The target is imidazoleglycerol-phosphate synthase from Terriglobus saanensis.

Target sequence: MPSSVIRAMRYAPSLETLEIDFRADRGLYRYFDVAPEEWLAFHTAPSKGTYLNEVFKAKNYRFAKITDGSWLSDTALEIWE

Starting nanobody, numbered sequentially along the chain: QVQLQESGGGLVQPGGSLRLSCAASGSTSGIWASGWYRQTPGNQRELVATILTNGAALYADSLKGRFTISRENAENTVYLQMNSLKPEDTAIYYCKYAKMLSLIDRAYYWGQGTQVTVSS

Here is the predicted structure of the unmutated complex.
């Protein structure tokens, strides 16, 4: 079931970096030092919105808002869809 | 306190197979993920595969389906079946376990590493 908050996610395992494109014109955010285990749990969670708000955000990962709309396209790897 | 016991590494010819195992003991309550990373000299550790206790698995793209991760839930043991081994698979393989300390806090435990050498 699609999330009401998350439009898309991409994860780069070699960079341990998670990118989330938020709905409602919130934009693209890049989160650093996200372990592959965290990504797998997030990606496979029954409700990604709930996981985001109750688990992921509570861990206070360092992040940056990406204002030019560019994913980590050249180095990012999508592990699952 | 989680103690990890790795086994199964060694020397194998190209095209061969190895099965790595890593058993966790001690305070294993709260383990939610386990897996394998590998490292070559001069490079950082890279993901090979990880598996959640619910069976969901993640593999590095470079494996091209040659490796299979599995786990024995009752014994907290994770396995990596490595088939069609190539010289570029030569590395030290480390098991990693993830344990939940609280809803939001995680601890990660690493094995000592086991050498896998693929050489003709």
């Amino acid at each position: 079931m699609p999330s009401s908050v998350i439009r898309a996610m991409r994860y780069a395992p070699s960079l341990e970096t998670l990118e989330i494109d938020f709905r409602a014109d919130r934009g693209l955010y890049r989160y650093f030092d996200v372990a592959p285990e965290e990504w797998l749990a997030f990606h496979t969670a029954p409700s990604k919105g709930t996981y985001l708000n109750e688990v992921f955000k509570a861990k206070n990962y360092r992040f940056a808002k990406i204002t030019d709309g560019s994913w980590l396209s050249d180095t990012a790897l999508e592990i699952w869809e | 306190q989680v103690q990890l016991q790795e086994s199964g590494g060694g020397l194998v010819q190209p095209g061969g197979s190895l099965r790595l195992s890593c058993a966790a003991s001690g305070s294993t309550s709260g383990i939610w993920a386990s897996g394998w990373y590998r490292q070559t000299p001069g490079n950082q550790r890279e993901l090979v595969a990880t598996i959640l206790t619910n069976g969901a698995a993640l593999y590095a793209d470079s494996l091209k389906g040659r490796f299979t991760i599995s786990r024995e839930n009752a014994e907290n043991t994770v396995y990596l079946q490595m088939n069609s081994l190539k010289p570029e698979d030569t590395a030290i393989y480390y098991c990693k376990y993830a344990k939940m300390l609280s809803l939001i806090d995680r601890a990660y435990y690493w094995g000592q590493g086991t050498q896998v050498t693929v050489s003709s």

Nothing here has been measured: every structure and every effect on binding is a computed prediction.

Problem: Is a variant with asparagine in place of the binder's Gly30 predicted to gain or lose affinity?

Solution: Likely neither. This CDR1 position makes no lasting contact with the target as either residue. The binder's Arg106 loses its salt bridge to target Glu38, at no apparent cost. The starting design remains the baseline.

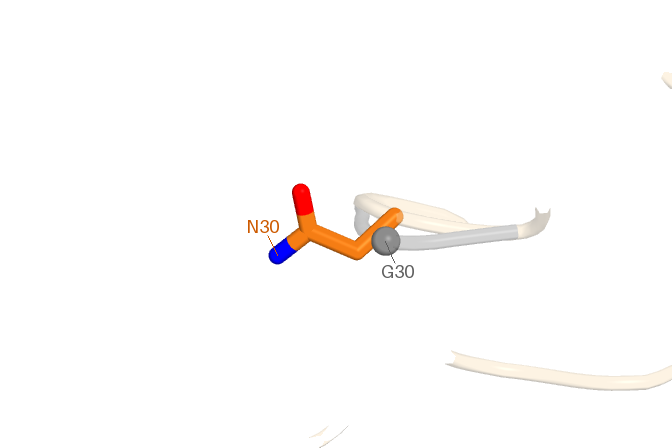
Asparagine in place of Gly30, with no target residue near enough to draw; close-ups show old side chains in gray, new ones in orange and target residues in blue. Each close-up shows one of several predicted models, with close polar atoms joined by dashes; a bond that most other predictions lack is treated as absent in the text.

Problem: Assume the binder has tyrosine in place of Leu58 and alanine in place of Arg106. Is binding predicted to drop?

Solution: Yes, it is predicted to drop steeply. In the baseline, Leu58 in CDR2 rests against target Leu40, while Arg106 in CDR3 pairs with target Glu38 and hydrogen-bonds to Tyr51. The variant has no reliable modelled position on the target. Tyrosine's bulk, the loss of arginine's polar contacts, or both could be responsible.

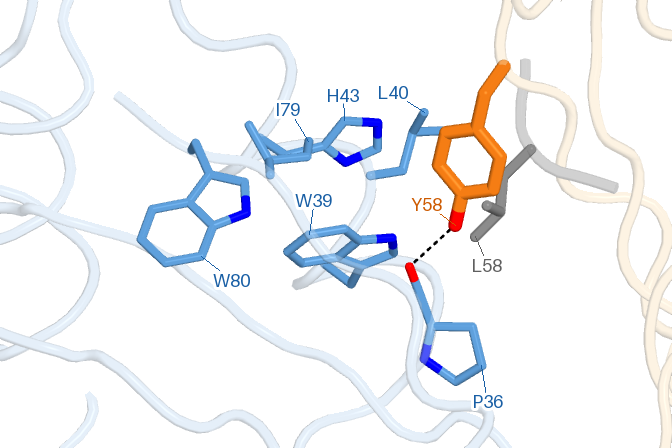
Tyrosine in place of Leu58, near target Pro36, Trp39 and Leu40.

Problem: Would glutamate in place of Trp32, with aspartate in place of Thr50, be expected to make the nanobody a weaker binder?

Solution: Yes, a much weaker one, by prediction. Trp32 in CDR1 and Thr50 in CDR2 both lie against target Glu37, and the variant finds no convincing fit. Putting acidic side chains beside that glutamate probably creates repulsion, though the two changes cannot be judged separately.

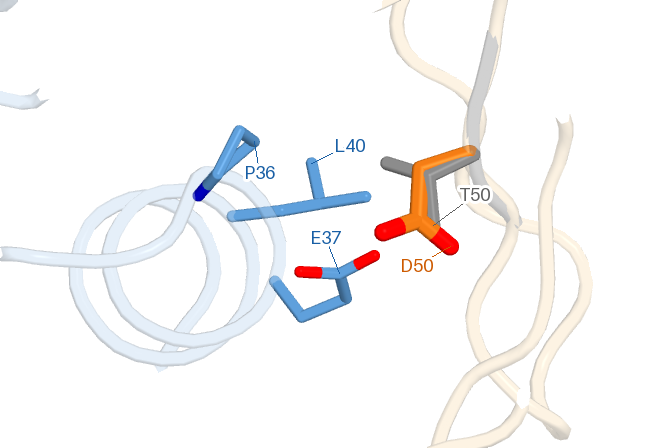
Aspartate in place of Thr50, overlaid on the baseline pose, with target Pro36, Glu37 and Leu40.

Problem: How would you rate methionine in place of the binder's Ala33, together with isoleucine in place of Ala57?

Solution: Neutral, most likely. Met33 in CDR1 touches target Glu37 as alanine did, and position 57 in CDR2 still only grazes target Leu40. Other contacts are traded: the binder's Asn54 gains a hydrogen bond to target Thr44, for example, while its framework Tyr37 loses one to target Glu37. The baseline stays.

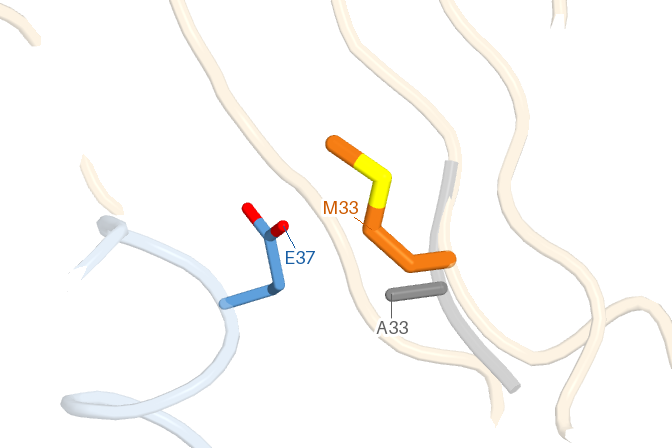
Methionine in place of Ala33, beside target Glu37.

Problem: Is histidine in place of the binder's Lys96 predicted to raise or lower affinity?

Solution: It is predicted to lower it greatly. Lys96 in CDR3 lies against target Glu37 and forms a salt bridge with it, whereas the histidine variant cannot be placed with confidence. Histidine is shorter and mostly uncharged at neutral pH, so the inference is that this site needs lysine's reach, its charge or both.

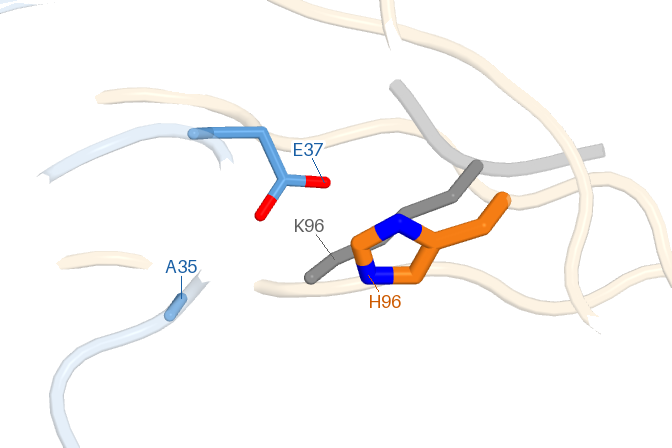
Histidine in place of Lys96, with target Ala35 and Glu37.

Problem: Suppose the binder carries phenylalanine in place of both Leu58 and Leu103. Is binding expected to fall?

Solution: Yes, it is expected to fall. Phe58 keeps target Leu40 and also reaches Pro13 and Leu77. In CDR3, where Leu103 only brushed target Glu54 and Val55, Phe103 settles against Val55 and Ala58. However, the binder loses Tyr37's hydrogen bond to target Glu37 and Arg106's salt bridge to target Glu38. Each has been lost before without penalty, so the explanation is uncertain, but extra hydrophobic contact is evidently no guarantee of improvement.

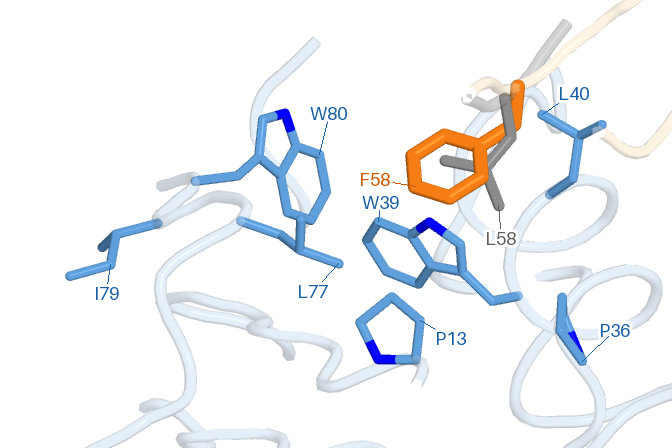
Phenylalanine in place of Leu58, among target Pro13, Leu40 and Leu77.

Problem: Might tyrosine in place of the binder's Leu52 weaken predicted binding?

Solution: Yes, severely, according to the prediction. Leu52 in CDR2 makes a leucine-to-leucine contact with target Leu40, and with tyrosine no dependable pose emerges. A long, rigid ring with a polar tip may simply not fit against this target helix.

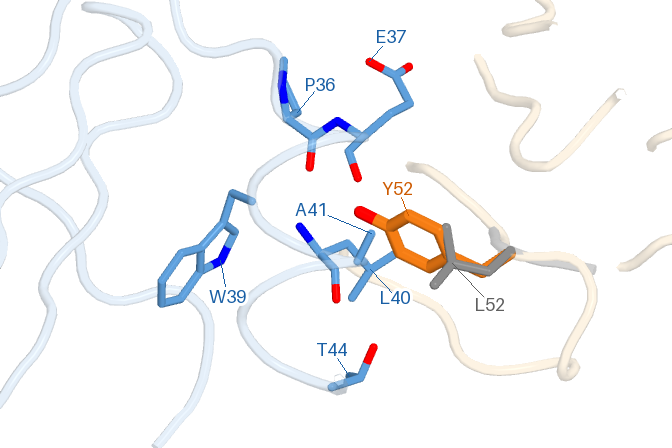
Tyrosine in place of Leu52, overlaid on the baseline pose, near target Glu37, Leu40 and Ala41.

Problem: How does methionine in place of the binder's Ala57 rate as a modification?

Solution: Most likely neutral. Like alanine and isoleucine, methionine only skims target Leu40 from here. The position seems too peripheral for a longer side chain to add anything, and the baseline is unchanged.

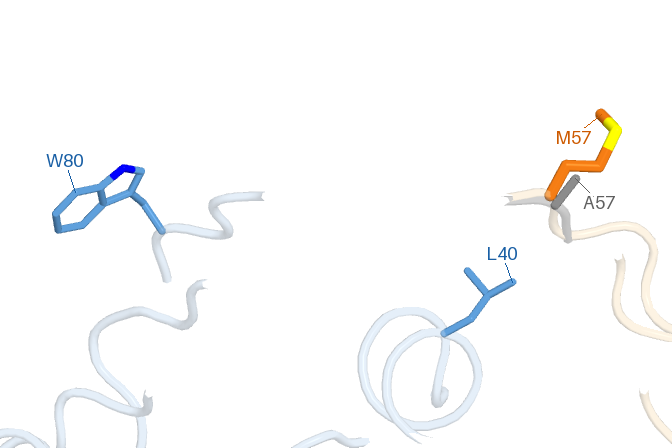
Methionine in place of Ala57, with target Leu40 and Trp80.

Problem: With leucine in place of Ala57 and aspartate in place of Leu58, is the binder expected to gain or lose affinity?

Solution: It is expected to lose a great deal. Both original residues are near target Leu40, with Leu58 making the real contact, and the variant yields no trustworthy complex. Since position 57 has tolerated similar side chains, suspicion falls on the aspartate, a charge that would be costly to bury against a leucine. The pairing leaves that unproven.

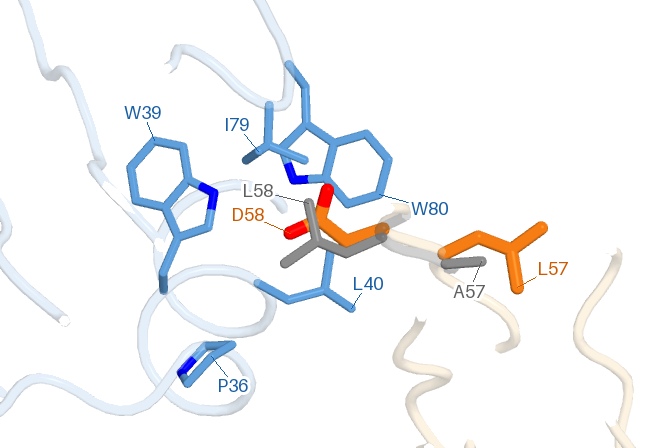
Leucine in place of Ala57 and aspartate in place of Leu58, overlaid on the baseline pose, near target Trp39, Leu40 and Trp80.

Problem: Assume proline in place of Ala57 and leucine in place of Ile104 in the binder. Does predicted binding drop?

Solution: No, it is predicted to stay level. Pro57 remains at the fringe of target Leu40, and Leu104 in CDR3 covers target Ala58 as isoleucine did. That small nonpolar contact appears to accept either isomer. Neither change is kept.

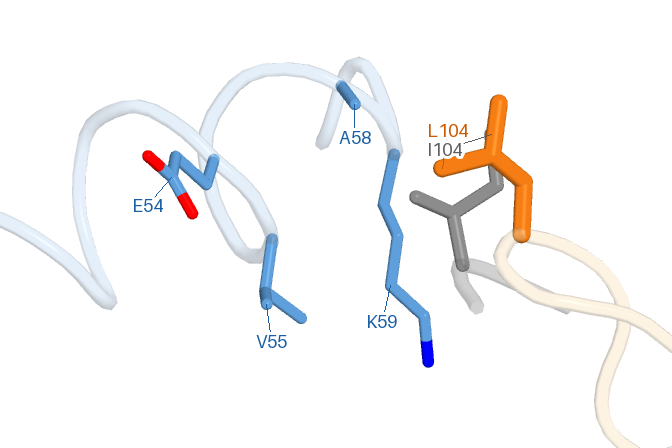
Leucine in place of Ile104, near target Val55, Ala58 and Lys59.

Problem: Are proline in place of Ala56 and arginine in place of Leu103 predicted to make this a weaker binder?

Solution: No, it is predicted to be stronger. Ala56 in CDR2 touched target Leu40, and Pro56 extends that contact to Thr44. Its ring adds nonpolar surface and may stiffen the loop. Arg103 has no persistent partner in this model, where leucine lightly touched target Glu54 and Val55. The contacts point toward proline, but neither change is tested alone, so the credit belongs to the pair. This variant becomes the baseline.

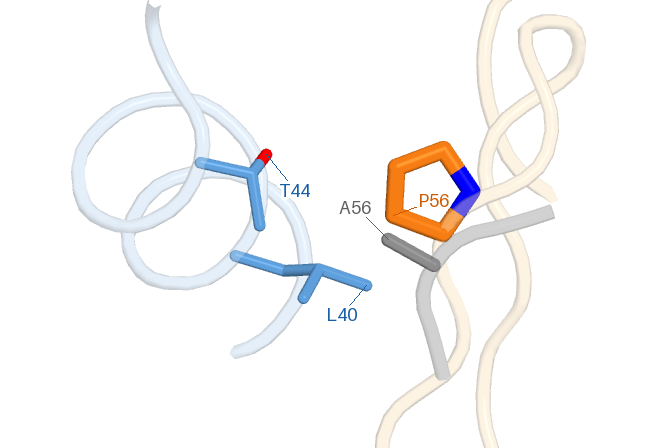
Proline in place of Ala56, with target Leu40 and Thr44.

Problem: What rating does glutamine in place of the binder's Leu58 earn?

Solution: Harmful, most likely. In the new baseline, Leu58 touches target Leu40 and Leu77. Glutamine keeps only Leu40, and the binder's Pro56 loses its own contact with that residue. A polar amide is probably a poor match for this greasy patch.

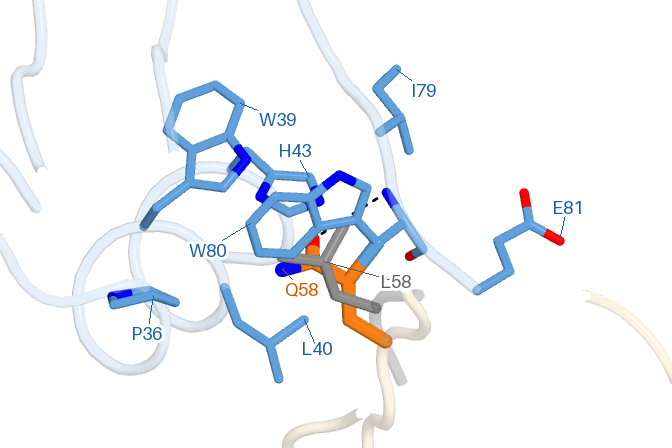
Glutamine in place of Leu58, near target Pro36, Trp39 and Leu40.

Problem: Is predicted affinity likely to rise or fall with phenylalanine in place of the binder's Trp32?

Solution: Likely to rise. Phenylalanine lies against target Glu37 just as tryptophan did. The binder's Ala98 now meets Glu37 too, and its Ile104 gains a backbone hydrogen bond with target Lys59. In exchange, binder Tyr37 leaves target Pro36, and binder Leu52 leaves target Ala41. The smaller ring may let CDR3 settle closer. This change joins Pro56 and Arg103 in the baseline.

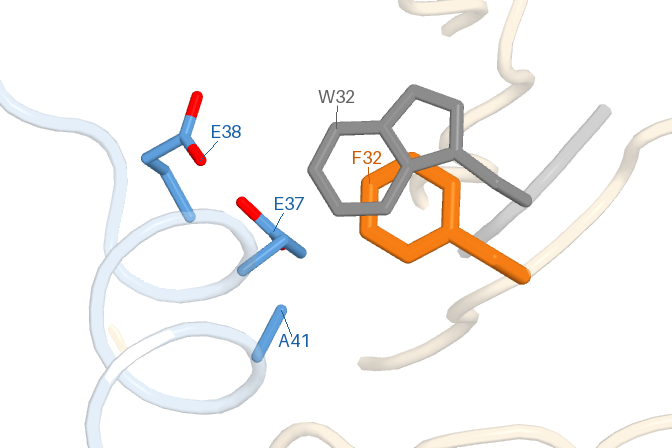
Phenylalanine in place of Trp32, with target Glu37, Glu38 and Ala41.

Problem: Suppose the binder has isoleucine in place of Phe32 and serine in place of Tyr108. Is binding predicted to decline?

Solution: Yes, a large decline is predicted. Ile32 fails to maintain the contact with target Glu37. In CDR3, Tyr108 grazed target Ala35 and Glu37, and serine grazes only Glu37. The binder's Tyr37 loses its hydrogen bond to that glutamate, Lys96 fits less closely against it, and Ile104 leaves target Ala58. New contacts from binder Thr50 and Leu52 do not compensate. One or both aromatic rings may help organize the site around Glu37.

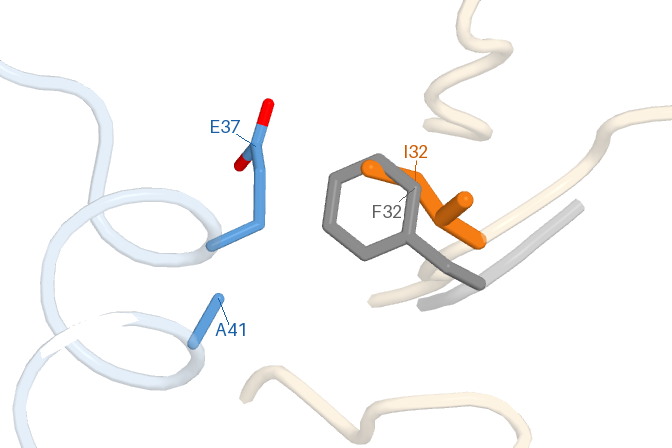
Isoleucine in place of Phe32, with target Glu37 and Ala41.

Problem: Would asparagine in place of Arg106 be expected to leave the nanobody binding more weakly?

Solution: No, it is predicted to be about equivalent. Arginine bridges to target Glu38 and hydrogen-bonds to Tyr51, but also sits near the positive charge of Lys59. Neutral asparagine hydrogen-bonds to both Glu38 and Lys59, so relief from repulsion may offset the lost salt bridge. Elsewhere, binder Tyr37 and Leu52 regain their earlier contacts, while Ile104 loses its backbone hydrogen bond. The baseline keeps arginine.

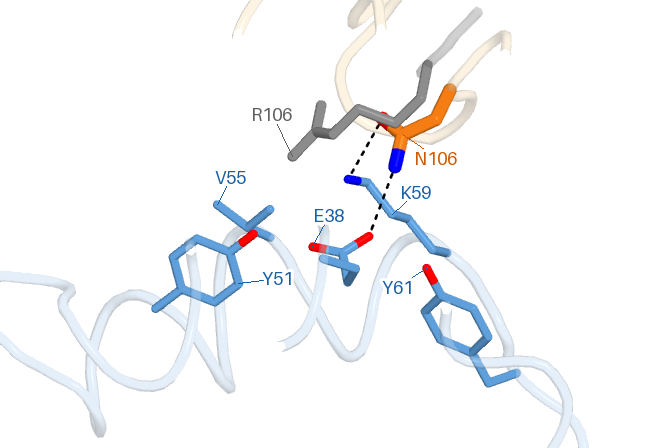
Asparagine in place of Arg106, near target Glu38, Tyr51 and Lys59.

Problem: How would you judge valine in place of the binder's Leu58, combined with phenylalanine in place of Tyr108?

Solution: Very harmful, most likely. Val58 keeps target Leu40 and adds Pro13, and Phe108 presses more closely on target Glu37 than tyrosine did. Yet the whole binder shifts, and its Tyr37 loses the hydrogen bond to Glu37. The shorter valine or the missing hydroxyl could be what unsettles it.

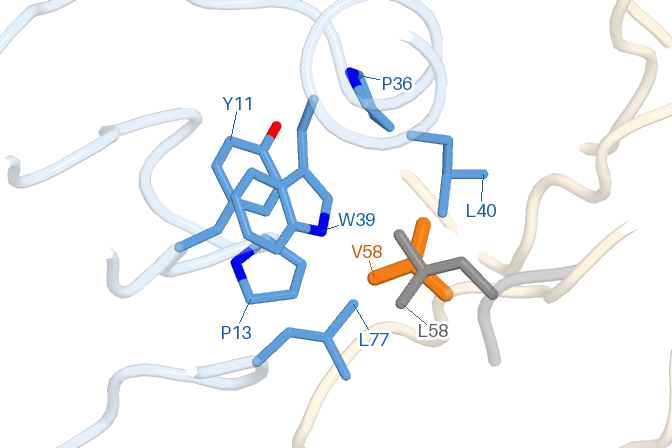
Valine in place of Leu58, near target Pro13, Leu40 and Leu77.

The best design overall has phenylalanine in place of Trp32, proline in place of Ala56 and arginine in place of Leu103. It is predicted to bind far better than the start, with moderate confidence in the modelled interface.

Final sequence: QVQLQESGGGLVQPGGSLRLSCAASGSTSGIFASGWYRQTPGNQRELVATILTNGPALYADSLKGRFTISRENAENTVYLQMNSLKPEDTAIYYCKYAKMLSRIDRAYYWGQGTQVTVSS

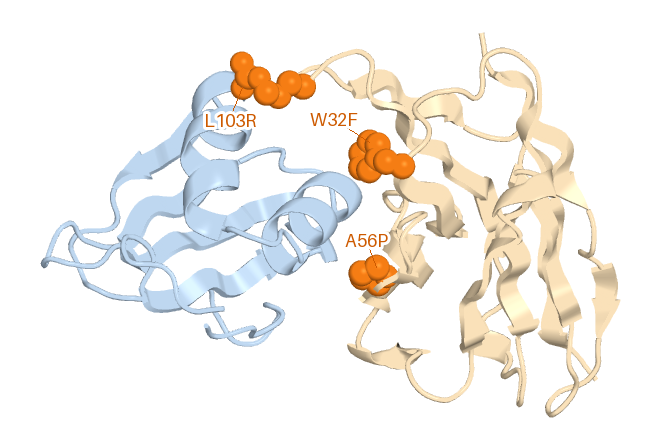
The final complex, with the target in pale blue, the binder in pale orange and the changed side chains as orange spheres.

The predictions favor a binder built around target Glu37 and Leu40, on the same helix. Glu37 is best served by a salt bridge from Lys96, a hydrogen bond from Tyr37 and an aromatic ring at position 32, where phenylalanine beats tryptophan. Binder Ala33 and Ala98 complete that site, and framework Leu47 covers neighboring target Pro36. Leu40 favors moderately sized nonpolar partners: Leu52, Leu58 and Pro56, which also reaches target Thr44.

On another target helix, Val55, Ala58 and Lys59 suit an aliphatic side chain at binder position 104. In the final model, binder Arg103 also lies along target Glu54 and Val55 and hydrogen-bonds to the Glu54 backbone. Position 106 can meet target Glu38 with arginine or asparagine, and positions 30 and 57 appear forgiving.

The predictions argue against acidic residues beside Glu37, histidine at 96 and tyrosine at 52. They also favor keeping Leu58 and Tyr108: every variant replacing either fares worse, although only glutamine at 58 is tested on its own.